Designing a helical minibinder against YbeY

The target is YbeY from Gammaproteobacteria, an endoribonuclease involved in ribosomal RNA maturation. The binder is a 66-residue minibinder with two helices.

Target sequence: MDLWLEVDDDLASAELAGVPGEQDVARWADAALTALAATDPALAGELELAVRVVGEAESRQLNHDYRGKDKSTNVLSFPAELPEEVLAELPQRPLGDLVICAPVVAREAAEQGKPLAAHWAHMVVHGVLHLTGHDHIEAADAAVMEPLEIAILAELGWDNPYDDDEDAGAGADSDAARPAGSHE

Starting binder: SRRRRRRRLKALKRAILYAHQPLYRMYKRAMERASGGGEREEIEEAFQEVLEILLEELREVLAAMQ

Modelled complex:
């Protein structure tokens, strides 16, 4: 998988603390794609992922513009929408974009008592699952995605992110990144 | 450096693709609302002109990345 990682220039030093580098993000995304390719041959080819790390103002703007929610969130996913003529020219098939809000991720990790790196890994894995068309009926999402996320994160050396549940499972990460069925 | 040039070309590729996504969405909506074959033909022709420009620019960037 080919990764484009962009960290917004406007982030303060405190917001940049613990933001993962390209190698970690690529490793986590590759683990998710490898697991998905076991049951989806369309994911076995050359793939491309874009990840943007942003502050709360941009996260809030995007969440409002695309989901109608006027608040920042941990991760937003934007699947690629390109005609077949364009896709046929590309050496790697673009999955789309993840927009991850560094201060929200840091705040959630602290509130939930999780290692910051573990929460970042969870956000990347979760976002990749959404981009690959684990595009879900809301109730069925958790029953399919959570076991897969748990398995992928365990292979990466992280604990089950859903064990410690209340605010962690209250949907900040799952709701914010999930398209609820297109309203546009 | 070669790494910096490659990163700039990747950024240009992404910009070309991002510029096209809203146009592709608009095209799909217009085709859904078109009321007849004449209107669909006009929409398709307009979209194909934009697509040709995109593909030319995309091919140049991809060739430069090799």
């Amino acid at each position: 998988m080919d990764l484009w990682l962009e960290v917004d220039d406007d982030l303060a030093s405190a917001e940049l603390a613990g933001v993962p580098g390209e190698q970690d993000v690529a490793r986590w995304a590759d683990a998710a794609l490898t697991a998905l390719a076991a049951t989806d041959p369309a994911l076995a080819g050359e793939l491309e992922l874009a990840v943007r790390v942003v502050g709360e103002a941009e996260s809030r703007q995007l969440n409002h513009d695309y989901r109608g929610k006027d608040k920042s969130t941990n991760v937003l996913s934007f699947p690629a929408e390109l005609p077949e003529e364009v896709l046929a020219e590309l050496p790697q098939r673009p999955l789309g974009d993840l927009v991850i809000c560094a201060p929200v991720v840091a705040r959630e990790a602290a509130e939930q008592g999780k290692p910051l790196a573990a929460h970042w890994a969870h956000m990347v894995v979760h976002g990749v699952l959404h981009l690959t068309g684990h595009d879900h009926i809301e109730a069925a999402d958790a029953a399919v995605m959570e076991p897969l996320e748990i398995a992928i994160l365990a292979e990466l050396g992280w604990d089950n992110p859903y064990d410690d549940d209340e605010d962690a499972g209250a949907g900040a990460d799952s709701d914010a990144a999930r398209p609820a069925g297109s309203h546009e | 450096s070669r790494r910096r040039r490659r990163r700039r070309l990747k950024a240009l590729k992404r910009a070309i693709l991002y510029a096209h996504q809203p146009l592709y969405r608009m095209y799909k909506r217009a085709m859904e609302r078109a009321s007849g074959g004449g209107e669909r033909e006009e929409i398709e022709e307009a979209f194909q002109e934009v697509l040709e420009i995109l593909l030319e620019e995309l091919r140049e960037v991809l060739a430069a990345m090799q």

The site has two parts. One is a strand surface carrying the target's Trp4, with the acidic Asp2, Glu22, Glu48 and Asp97 around it. The other is a stretch of loop and helix from Pro79 to Gln92, where hydrophobic residues mix with glutamates. The binder's first helix reaches both parts, and its second helix lies against the latter.

All structures here are models, and every effect on binding is predicted by scoring them, not measured. Each round mutates the running best and is compared with it.

Round 1. L51I changes a leucine in the binder's second helix that rests against the target's Glu85. Under L51I, the interface with the target is predicted to become weaker, and the starting design remains the running best. Ile51 touches the target's Pro83 instead, and binder Leu55 picks up Glu89. Farther off, binder Arg7 loses its hydrogen bond to the backbone of target Leu5, and binder Gln21 no longer leans on Glu81. Isoleucine branches closer to the backbone than leucine does, which may shift how the binder sits.

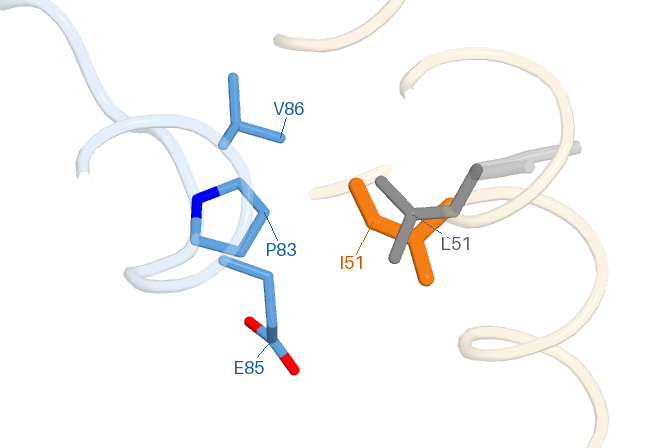
L51I beside the target's Pro83, Glu85 and Val86, with the old side chain in gray, the new one in orange and target residues in blue. The close-ups each come from a single predicted structure, whose polar contacts are dashed; some don't hold up in repeat predictions, and the text doesn't count them.

Round 2. L12R puts a positive charge on the first helix, replacing a leucine that has no steady contact with the target. In the presence of L12R, predicted binding appears enhanced, and this design becomes the running best. Arg12 has no steady contact either, so the contacts do not explain the gain. Longer-range attraction to the acidic target is one possibility.

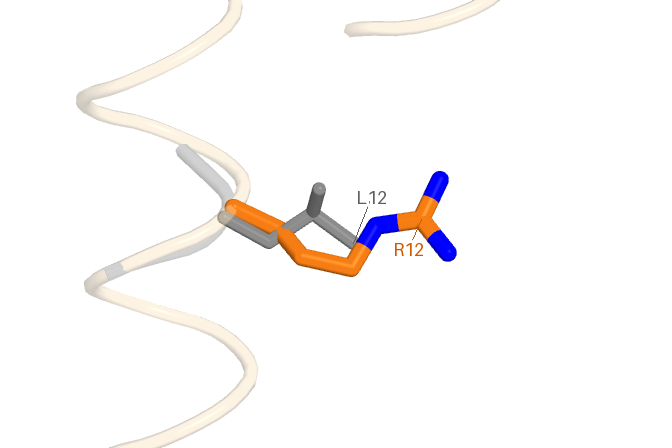
L12R, with no target residue close enough to be drawn.

Round 3. Q21E changes a first-helix glutamine that hydrogen bonds to the backbone of the target's Glu81 and lies against Leu82. In the model, Q21E has a neutral influence on binding, and it is not kept. Glu21 loses the hydrogen bond and brings a negative charge near Glu81, but it fits against both Glu81 and Leu82. The two side chains are nearly the same shape, so fit may matter more here than the hydrogen bond.

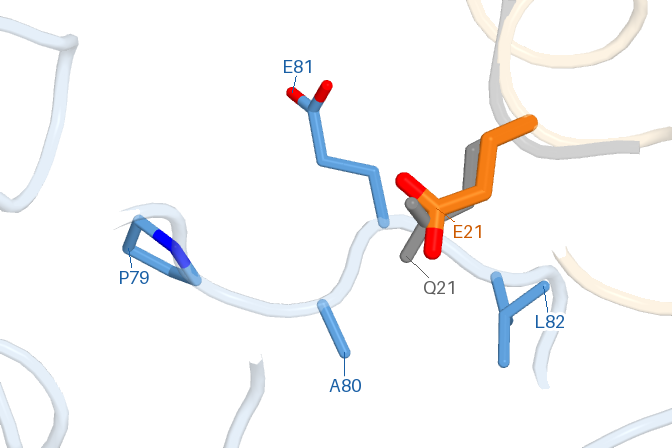
Q21E next to the target's Pro79, Ala80, Glu81 and Leu82.

Round 4. Next is R3E, which reverses a charge near the binder's N-terminus, where Arg3 makes no lasting contact with the target. It does not appreciably change predicted binding, and the running best stays as it is. Glu3 also stays clear of the target. Any benefit of positive charge therefore seems to depend on where the charge sits.

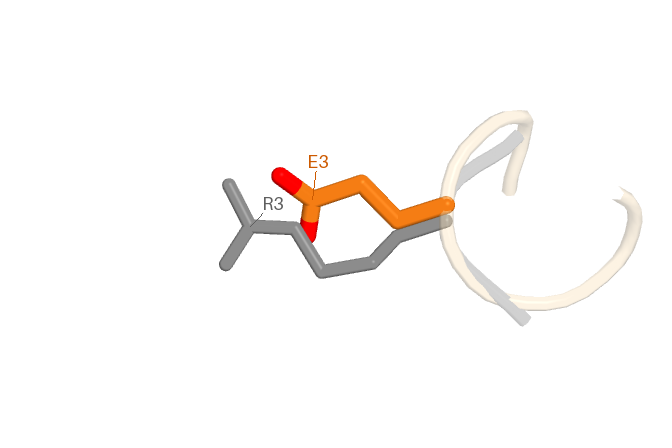
R3E, with no target residue within drawing range.

Round 5. L55K replaces a second-helix leucine that lies against the target's Val86 and Glu89. The model output for L55K is impaired binding, so the mutation is set aside. Lys55 turns to the target's Glu85 and forms a salt bridge, leaving Val86 and Glu89, while binder Glu52 ends up close to the like-charged Glu85. In this background, an exposed salt bridge probably does not repay the lost hydrophobic cover on Val86 and the added repulsion.

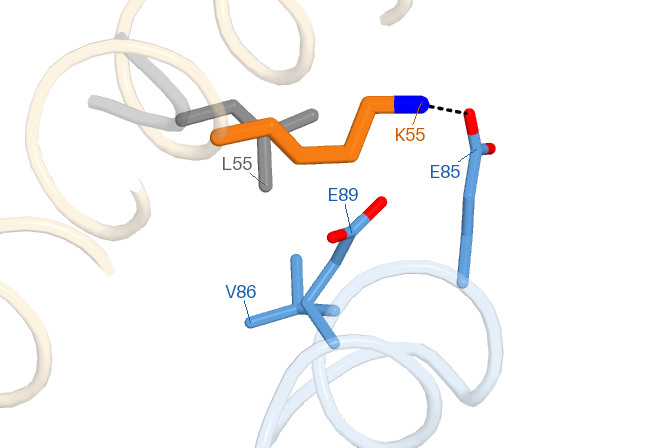
L55K facing the target's Glu85, Val86 and Glu89.

Round 6. Y24F removes the hydroxyl from a first-helix tyrosine that covers the target's Glu81, Leu82 and Pro83. Under Y24F, the modelled interface becomes weaker, and Tyr24 is retained. Phe24 keeps Leu82 and Pro83 but trades Glu81 for Val86, and binder Tyr27 gains contact with Pro83 and a hydrogen bond to Glu85. Meanwhile, binder Leu17 leaves Leu90, and Gln21 loses both its backbone hydrogen bond and its contact with Leu82. The polar tip of tyrosine may hold the ring toward Glu81 and so keep the neighboring contacts in place.

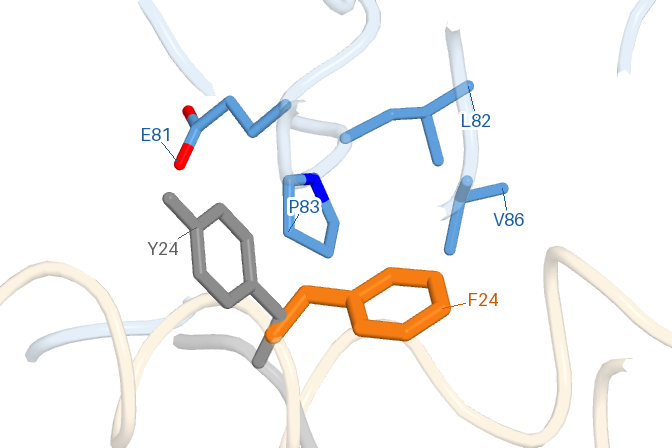
Y24F among the target's Glu81, Leu82, Pro83 and Val86.

Round 7. L51F and R59H are made together in the second helix, where Leu51 touches the target's Glu85 and Arg59 forms a salt bridge with Glu89. In their presence, predicted binding appears greatly diminished, and neither is kept. Phe51 has no steady target contact, while His59 rests on Glu89 with a hydrogen bond in place of the salt bridge. Binder Phe47 comes off Pro83, and binder His20 gains Val86. The loss cannot be assigned to either mutation, though together with round 1 it suggests that position 51 is sensitive to shape.

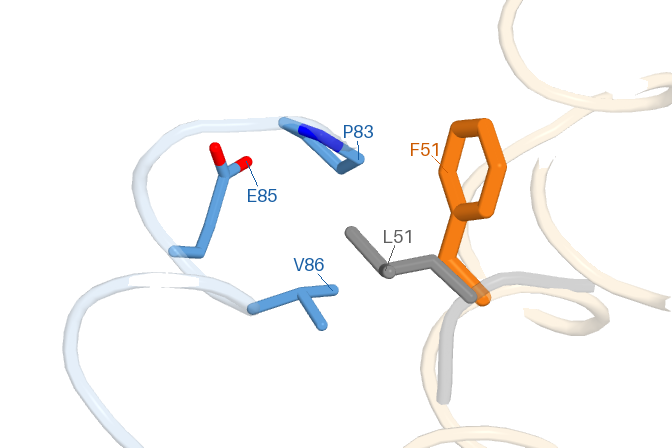
L51F, one of this round's mutations, near the target's Pro83, Glu85 and Val86.

Round 8. L17I alters a first-helix leucine that sits against the target's Leu82 and Leu90. L17I is predicted to disfavor binding, and the running best keeps its leucine. Ile17 touches the same residues, so the contacts give no explanation. Isoleucine may fit this surface less closely, and it is also somewhat less suited to a helix.

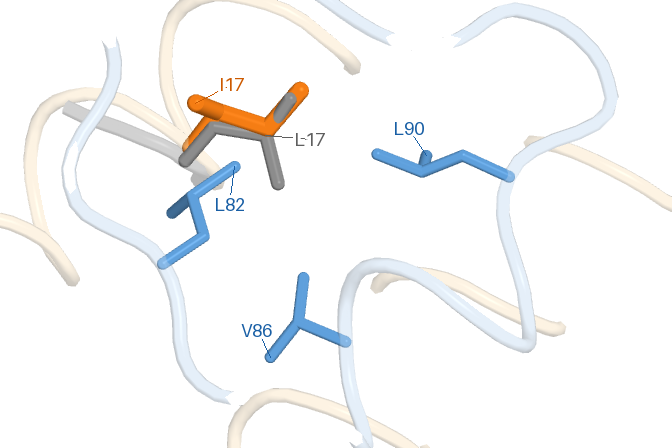
L17I with the target's Leu82, Val86 and Leu90.

Round 9. Consider K13L together with F47E. Lys13, in the first helix, forms a salt bridge with the target's Glu48, and Phe47, in the second, lies on Pro83. The pair badly hurts predicted binding and is dropped. Leu13 touches the target's Leu90, Glu47 makes no steady contact, and binder Leu51 now reaches Pro83. The design gives up a salt bridge and an aromatic contact while becoming more negative against an acidic site. Any of these could contribute, and the round does not separate them.

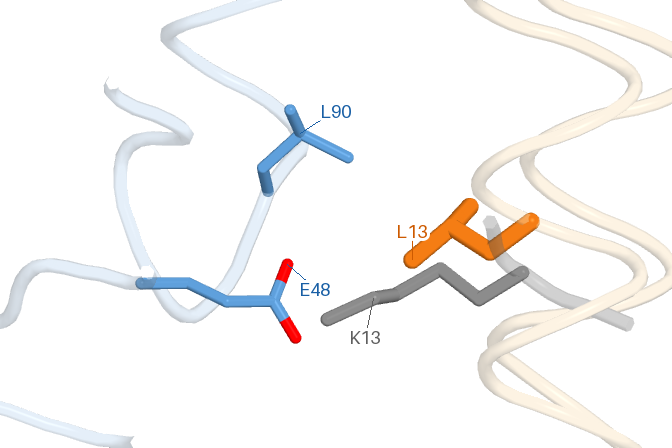
K13L, one of this round's mutations, with the target's Glu48 and Leu90.

Round 10. Q21Y returns to the glutamine that hydrogen bonds to the backbone of the target's Glu81 and touches Leu82. The model output for Q21Y is severely impaired binding, and Gln21 stays. Tyr21 lies against Ala80 and Leu82 without the hydrogen bond, and binder Arg25 stops resting against Glu81. Glutamate lost the same bond at no evident cost in round 3, so the likelier problem is a rigid ring too bulky for the space beside this loop.

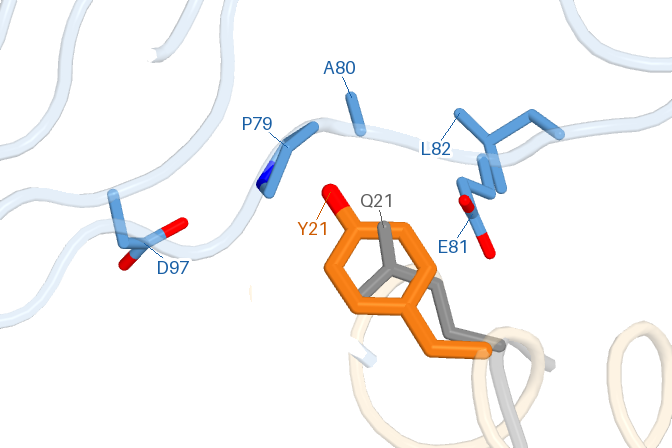
Q21Y against the target loop from Pro79 to Leu82, with Asp97 nearby.

Round 11. P22A replaces a proline inside the first helix that has no steady contact with the target. Under P22A, the interface is predicted to become stronger, and the mutation joins L12R in the running best. Ala22 does not engage the target either, but its neighbors shift. Binder His20 gains Val86 and Gln21 gains Ala80, while Leu17 leaves Leu82 and Arg25 no longer rests against Glu81. Proline cannot donate a backbone hydrogen bond and tends to bend a helix, so alanine probably lets this segment present its side chains from a more regular backbone.

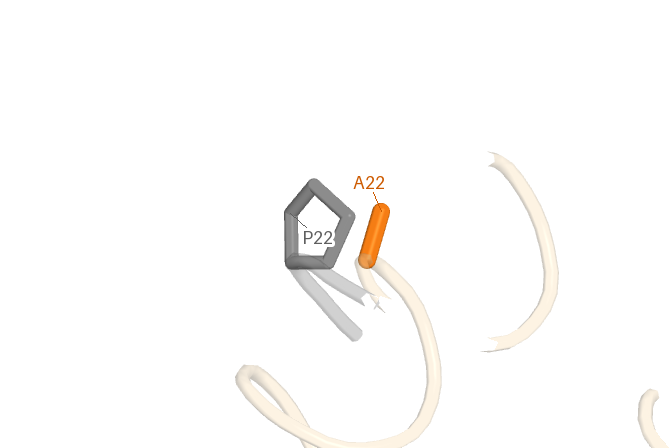
P22A, with no target residue near enough to be shown.

Round 12. H20V and L55K change one residue in each helix, and both His20 and Leu55 touch the target's Val86. In the presence of the pair, computed binding appears enhanced, and both enter the running best. Val20 nestles against Leu82, Pro83 and Val86. Lys55 forms salt bridges with Glu85 and Glu89 and this time stays in contact with Val86. In exchange, binder Gln21 leaves Ala80 and Leu82, Phe47 leaves Pro83, and Glu52 again approaches Glu85. L55K alone was unfavorable in round 5, so a plausible reading is that valine covers the hydrophobic patch and frees position 55 to pair with the glutamates. However, H20V is never tested alone and P22A is now present too, so the credit cannot be divided.

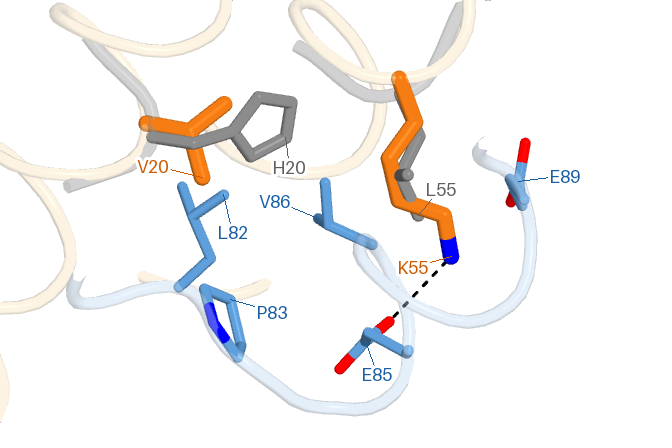
H20V and L55K around the target's Leu82, Pro83, Glu85, Val86 and Glu89.

Round 13. R25N changes a first-helix arginine that forms a salt bridge with the target's Glu81, and E41R changes a second-helix glutamate with no lasting target contact. Together they have a neutral influence on predicted binding and are not carried forward. Asn25 only grazes Glu81, and Arg41 stays away from the target. Either the salt bridge contributes little, or the added positive charge at position 41 offsets its loss.

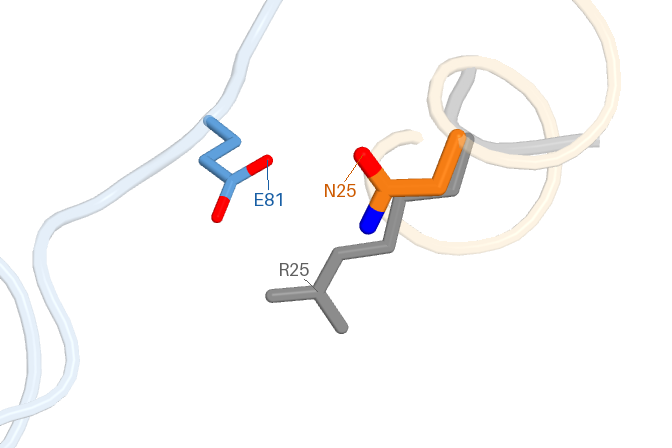
R25N, one of this round's mutations, beside the target's Glu81.

Round 14. R59A trims the second-helix arginine that forms a salt bridge with the target's Glu89. It leaves predicted binding about the same, and the running best keeps Arg59. Ala59 has no steady contact with the target. The bridge may be dispensable because binder Lys55 also pairs with Glu89 in this design.

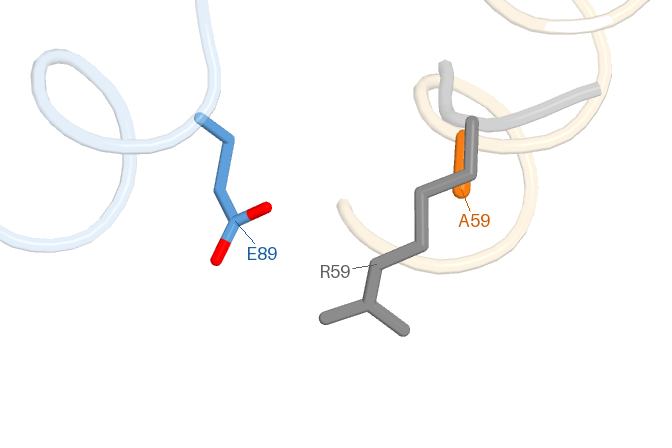
R59A opposite the target's Glu89.

Round 15. R14I and K55F replace a positive residue in each helix with a hydrophobic one. Arg14 lies on the target's Trp4 and forms a salt bridge with Asp97, while Lys55 pairs with Glu85 and Glu89 and touches Val86. The model output for the pair is greatly impaired binding, and both are discarded. Ile14 still touches Trp4, and Phe55 lies across Glu85, Val86 and Glu89, but the salt bridges from both positions are gone. A new hydrogen bond from binder Lys10 to the backbone of target Leu3, and the easing of Glu52's repulsion with Glu85, do not make up the difference. Leaving these acidic groups against nonpolar side chains is a likely cause, though each mutation's share is unknown.

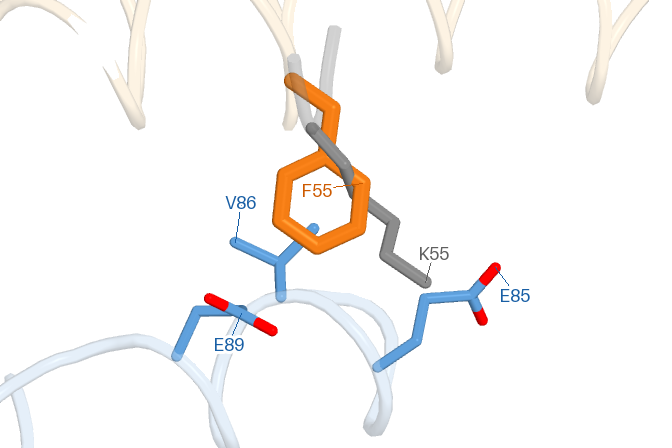
K55F, one of this round's mutations, over the target's Glu85, Val86 and Glu89.

The best design overall is the one from round 12, carrying L12R, H20V, P22A and L55K. It is predicted to bind far better than the starting design, and its interface is modelled with confidence.

Final binder: SRRRRRRRLKARKRAILYAVQALYRMYKRAMERASGGGEREEIEEAFQEVLEILKEELREVLAAMQ

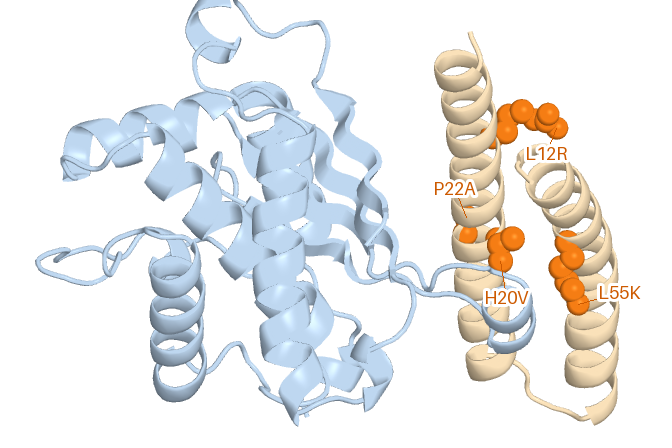
The final complex, with the target in pale blue, the binder in pale orange and the side chains that differ from the start as orange spheres.

The predictions favor a binder that covers this target's hydrophobic spots and meets the surrounding acids with positive side chains. At the strand surface, binder Arg7, Lys10, Ala11 and Arg14 gather around Trp4. Arg7, Lys10, Lys13 and Arg14 pair with the target's Glu22, Asp2, Glu48 and Asp97 respectively, and binder Tyr18 hydrogen bonds to Asp97. None of these positions is tested alone, but both double mutants that remove one of these charges fare much worse in the model.

Along the target's Glu81 to Pro91, the predictions favor leucine at binder positions 17 and 51, tyrosine at 24, and a side chain shaped like glutamine at 21. Valine at 20 and lysine at 55 are favored as a pair, covering the hydrophobic patch and bridging its glutamates, while binder Leu58 and Leu62 rest on Leu90 and Pro91. Away from the contacts, arginine at 12 and alanine at 22 are preferred, and the charges at 3 and 59 appear optional. The predictions argue against proline at 22, isoleucine at 17 or 51, phenylalanine at 24, a bulky ring at 21, and lysine at 55 without the accompanying changes in the first helix.